A phenylalanine stands on a loop between two strands of the target, elongation factor 1-beta from Candidatus Aenigmatarchaeota archaeon. Around it lies a site that mixes hydrophobic side chains with polar and acidic ones, and the binder facing that site is a nanobody. The structures and binding effects described here all come from computational prediction, and none has been measured.

Target sequence: MGQATVIVTYKITPEGLEVDIEKLKKALQKFKPQKLEIEPIAFGLNAIKMVKVLPEIEGEADKLAAEIEKLPGVQTVDIIEMTRGL

Starting nanobody: QVQLVESGGGLVQAGGSLRLACIASGRISRIVAMAWFRQAPGKEREFVAAIIISDGSKYYGESVKGRFTISRDNAKNTVYLQMNRLKPEDTAVYFCAADYYLDDSYDEDNHEIFWGQGTQVTVSS

Computed backbone of the complex, before any changes:
Amino acid sequence: MGQATVIVTYKITPEGLEVDIEKLKKALQKFKPQKLEIEPIAFGLNAIKMVKVLPEIEGEADKLAAEIEKLPGVQTVDIIEMTRGL
Amino acid sequence: QVQLVESGGGLVQAGGSLRLACIASGRISRIVAMAWFRQAPGKEREFVAAIIISDGSKYYGESVKGRFTISRDNAKNTVYLQMNRLKPEDTAVYFCAADYYLDDSYDEDNHEIFWGQGTQVTVSS
């Protein structure tokens, strides 16, 4: 019936304070995420949490993480939550 | 409250290295992140590097990335800044900073930044 999916939450860490966090958030829209949220960390540093629903296919979540890492200003991308969709 | 004491500054020739240390004392359990900032004469204080206590994540300013390394010794409550390939433009007073939560809520609006007194780094050409 429906395609099996996973709900993946990524933590996207910028390279540093010099990164325009709003510009990075806007660039992430090209992946059509369900949610993008700027999360303050410390000293004016921010991270972005991105929620994306993906097909439950081996490697898809990691493939998206790799694409996000290619964006200018991204230091790391970590999968911090993964739950099965409906 | 916390107290921060920096050491390791000095005069070094361009291309050389220095290692700064910052020792934290007091109620250190409330510290969630530690950082190094620097200020050259006539300039604004500039972010250099930070380390997040909970997960060890490290952040660097663009001008020092690849040359400086921040690290922490949990047993000694000490944060280090290893500065390699130093340039004359790295000349500044270097300040240790701690992001300190005023209570256990860890609310982003309920914190204070504590600063050390600074240590001078001078890089000659």

Residues are numbered sequentially along each chain, without an antibody numbering scheme. At the start, that phenylalanine, target F43, rests against the nanobody's A33 and A35 in CDR1 (the first binding loop), F37 in the framework, and A97, D99 and I113 in CDR3. CDR2 lies along target K11, T13, I41, L45 and Q75. Each design mutates the best one so far, called the reference, and is compared with it.

Problem: What do the CDR2 mutations S57K and Y59W do to the starting nanobody?

Solution: The predicted effect is strongly positive, and this design becomes the reference. Where S57 has no steady partner, K57 lies against target T13 and T76 and forms a salt bridge with D78. The pose shifts, and W59 keeps tyrosine's contact with target L45 while trading T13 and I41 for G16, L17 and A42. Both the charge pairing and the broader ring plausibly help, but their shares cannot be separated.

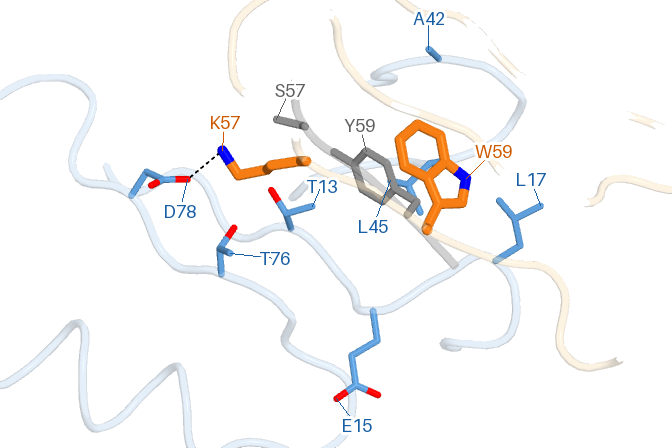
Y59W and S57K near target T13, L17, A42, L45, T76 and D78, with old side chains gray, new ones orange and target residues blue. Dashes in these pictures mark polar contacts in a single prediction; the description keeps to bonds found in a majority of the models.

Problem: How does the reference respond to K58T and W59Y in CDR2?

Solution: The predicted effect is negative, so neither is kept. Binder position 58 still hydrogen-bonds to target Q75 through the backbone. Y59 touches target T13 and L45 but gives up G16, L17 and A42, and binder K57 stops packing against target T13 and T76. This suggests that tryptophan suits the surface better, although K58T may contribute.

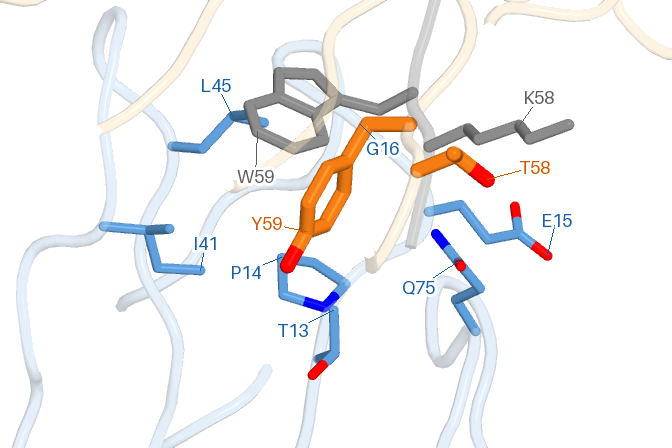
W59Y and K58T near target T13, G16, I41, L45 and Q75.

Problem: What follows from A97M, at the start of CDR3?

Solution: The predicted effect is strongly negative, and A97 stays. The alanine touches target F43, whereas the methionine design cannot be placed reliably on the target. The longer side chain probably takes up room the ring needs.

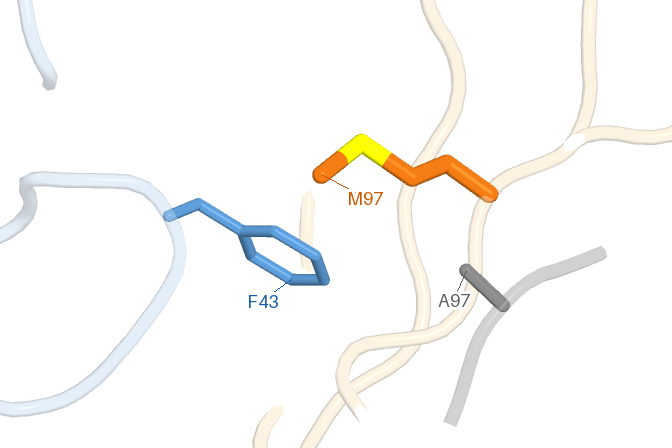
A97M beside target F43.

Problem: How does A35V in CDR1 fare?

Solution: It has a large negative predicted effect and is dropped. A35 also touches target F43, and with valine no dependable binding arrangement emerges. Even this modest, branched addition appears too much for the space.

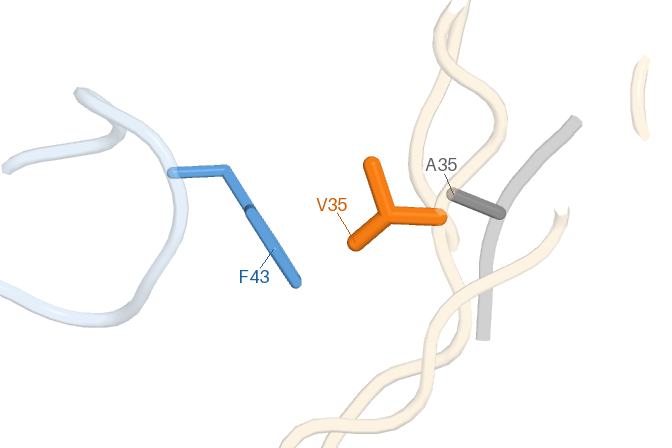
A35V beside target F43.

Problem: What if A98E and D99G move an acidic side chain one step along CDR3?

Solution: The reference stands, as the predicted effect is strongly negative. Binder position 98 only grazes target F43 with either residue, while G99 loses most of aspartate's contact with the ring. The pose shifts, and binder W59 leaves target L17 and A42 for T13 and I41. Glycine may remove a supporting wall and loosen the loop, though the glutamate could also be responsible.

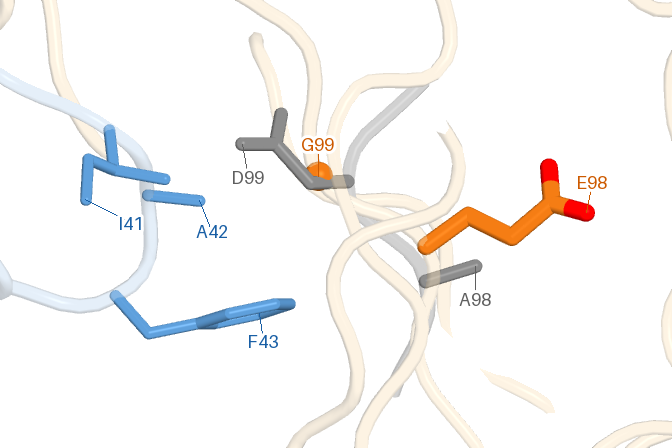
D99G and A98E near target I41, A42 and F43.

Problem: What comes of pairing A33K in CDR1 with D99S in CDR3?

Solution: The pair is discarded, with a strongly negative predicted effect. Both original residues lie against target F43, and the new design has no convincing modelled complex. A long, charged lysine may crowd the ring, while serine offers it less surface than aspartate.

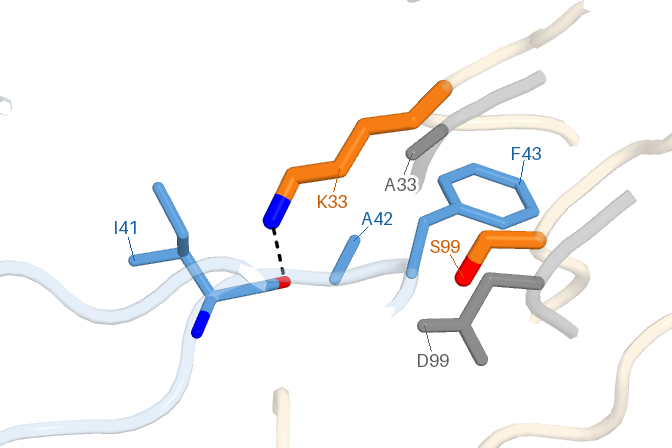
A33K and D99S near target I41, A42 and F43.

Problem: How do A33Y in CDR1 and K58T in CDR2 change the prediction?

Solution: The predicted effect is negative and large, leaving the reference unchanged. The nanobody's placement becomes too uncertain to follow the old contacts with target F43 and Q75. Since T58 keeps its backbone bond in an earlier design, the bulk of tyrosine beside target F43 is the likelier cause.

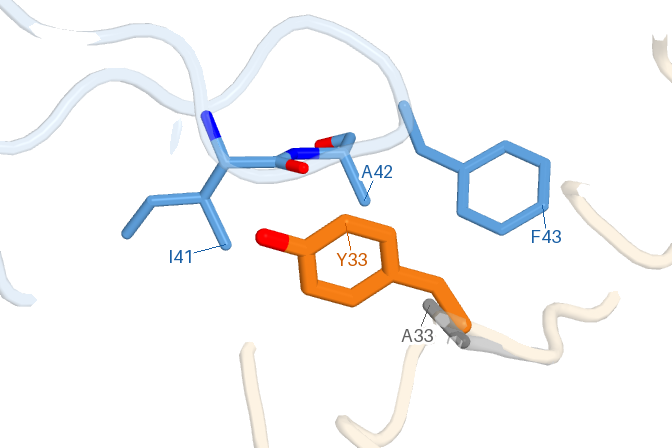
A33Y laid onto the reference pose, near target I41, A42 and F43.

Problem: What does D99E, one extra methylene in CDR3, do alone?

Solution: Its predicted effect is positive, making this the new reference. E99 keeps aspartate's contact with target F43, adds packing against A42 and hydrogen-bonds to the F43 backbone. The charge is unchanged, so the gain probably comes from the extra reach.

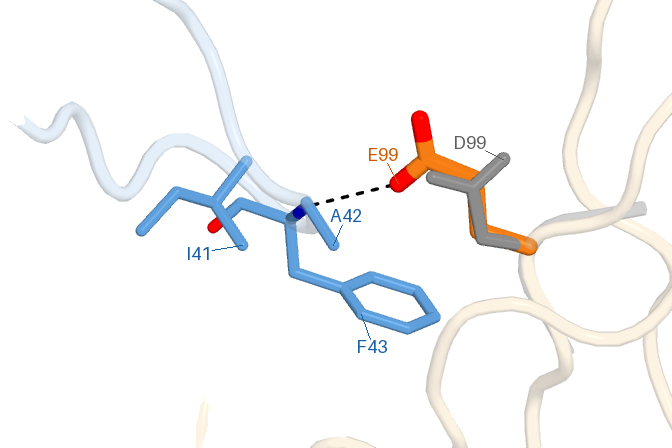
D99E near target I41, A42 and F43.

Problem: What happens with the more hydrophobic pair A33V and E99W, in CDR1 and CDR3?

Solution: A strongly negative predicted effect rules this design out. V33 and W99 both touch target A42 and F43, but the hydrogen bond to the F43 backbone disappears, and binder W59 loses target A42. Hydrophobic contact apparently fails to make up for the lost bond or the added bulk, though neither mutation is tested alone.

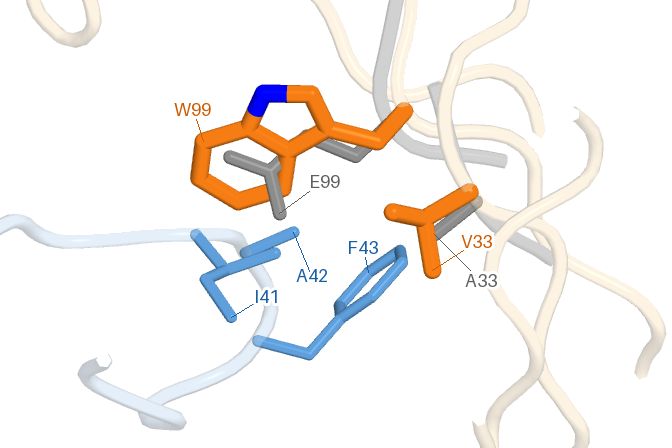
E99W and A33V near target I41, A42 and F43.

Problem: What is the result of A33K and A35P together in CDR1?

Solution: The predicted effect is strongly negative, so both alanines remain. They flank target F43 in the reference, and without them no trustworthy pose appears. Lysine may obstruct the ring, and proline, which lacks a backbone NH, may distort the nanobody's strand.

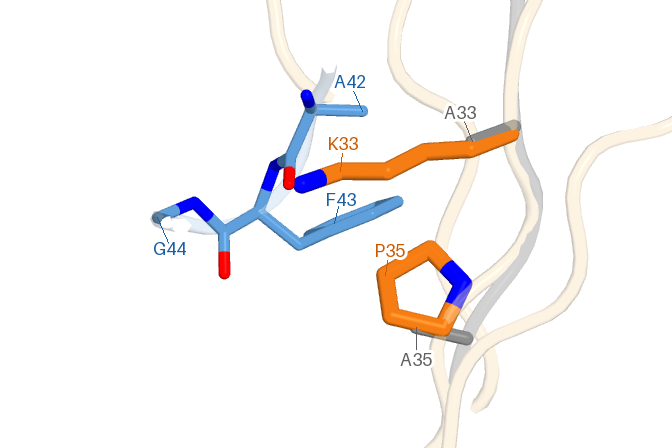
A33K and A35P laid onto the reference pose, near target A42, F43 and G44.

Problem: Where do A35H in CDR1 and A98H in CDR3 lead?

Solution: They produce a large negative predicted effect and are set aside. A35 meets target F43 and A98 only brushes it, while the histidine design cannot be positioned with confidence. Crowding at binder position 35 would fit the valine and proline results, though H98 may add to it.

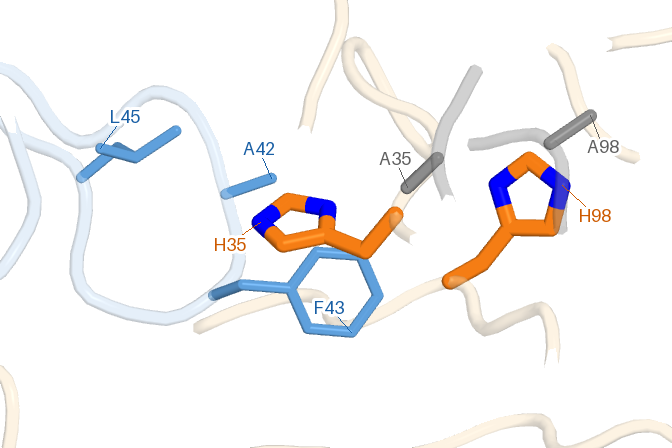
A35H and A98H near target A42, F43 and L45.

Problem: How does a design with A35I in CDR1 and I52Y in CDR2 compare?

Solution: The predicted effect is strongly negative, and the reference holds. A35 and I52 touch target F43 and I41 respectively, but their replacements give no reliable complex to inspect. Every design that enlarges binder position 35 shares this fate, so little can be concluded about Y52.

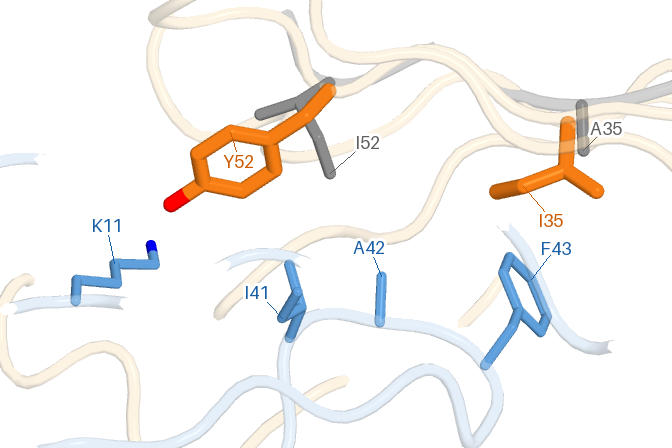
I52Y and A35I near target K11, I41, A42 and F43.

Problem: What do K58S in CDR2 and H111R in CDR3 bring?

Solution: The predicted effect is positive, and both enter the reference. S58 preserves the backbone bond to target Q75. H111 has no lasting contact, whereas the longer R111 hydrogen-bonds to the backbone of target I41. Binder E108 also ceases to sit near the like charge of target E39. These changes could explain the gain, but neither mutation can claim it alone.

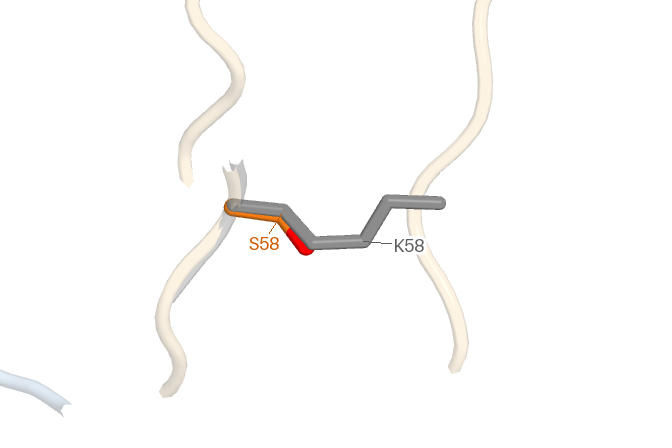
K58S, with no target residue close enough to be drawn.

Problem: What is the effect of Y101D and D104G, in the middle of CDR3?

Solution: The predicted effect is roughly neutral, and the reference is retained. Neither position has a steady target contact before or after, which probably explains why such different chemistry changes so little.

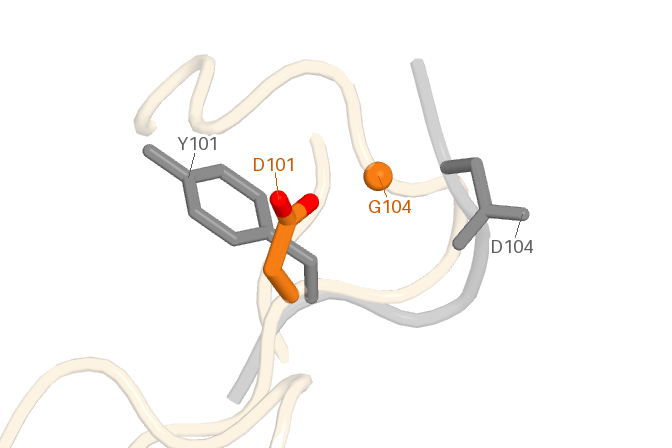
Y101D and D104G, with no target residue close enough to be drawn.

Problem: How do K57Y in CDR2 and R111V in CDR3 fare together?

Solution: Their predicted effect is negative, so K57 and R111 stay. Y57 still lies against target T13 and T76 and gains hydrogen bonds to Q75 and the P14 backbone. However, lysine's salt bridge with target D78 and hydrogen bond to T76 are gone, and V111 loses arginine's bond to target I41. The losses seem to outweigh the new contacts.

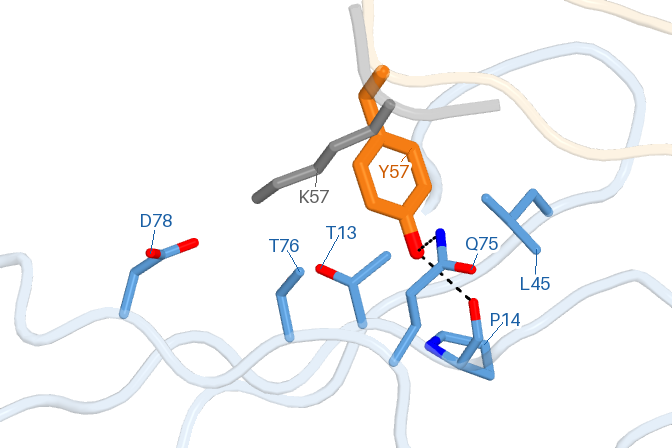
K57Y near target T13, P14, L45, Q75, T76 and D78.

Problem: What happens when E108P puts a proline into CDR3?

Solution: The predicted effect is about neutral, and the mutation is not carried forward. E108 touches target P40, while proline has no steady partner, suggesting that this contact contributes little.

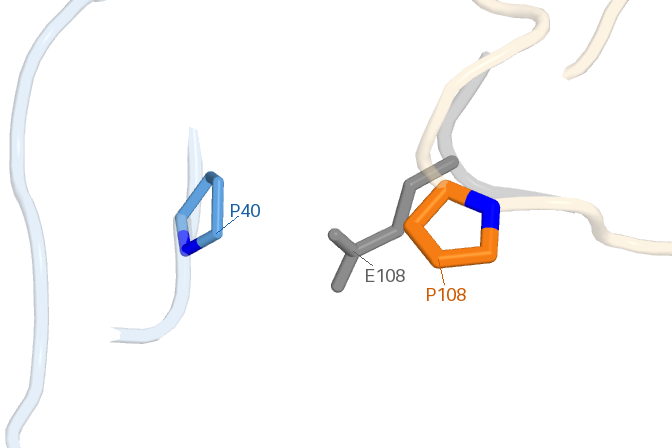
E108P beside target P40.

The best design overall carries S57K, K58S, Y59W, D99E and H111R. Relative to the start, their combined predicted effect is strongly positive, and the modelled interface is moderately confident.

Final nanobody: QVQLVESGGGLVQAGGSLRLACIASGRISRIVAMAWFRQAPGKEREFVAAIIISDGKSWYGESVKGRFTISRDNAKNTVYLQMNRLKPEDTAVYFCAAEYYLDDSYDEDNREIFWGQGTQVTVSS

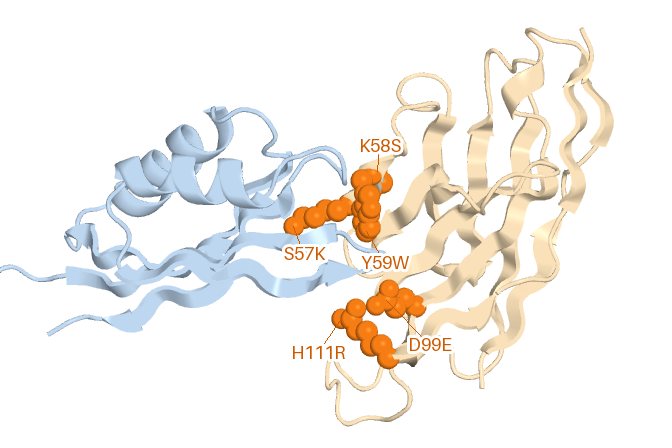
The whole final complex, with the target pale blue, the binder pale orange and side chains that differ from the start as orange spheres.

The predictions favor a binder that surrounds target F43 while leaving it room. That means small alanines at binder positions 33, 35 and 97, with hydrophobic F37 and I113 alongside. At position 99 they favor glutamate, which can both lie against the target loop and reach its backbone.

Elsewhere the evidence comes from paired mutations. It favors a broad tryptophan at binder position 59 over target G16, L17, A42 and L45, a lysine at 57 opposite target D78, and an arginine at 111 reaching the backbone of target I41. Binder position 58 keeps its backbone bond as lysine, threonine or serine, and positions 101, 104 and 108 tolerate the changes tried. The main things to avoid, by these predictions, are larger side chains in place of the alanines around target F43, and trades that sacrifice the polar contacts of binder K57, E99 and R111.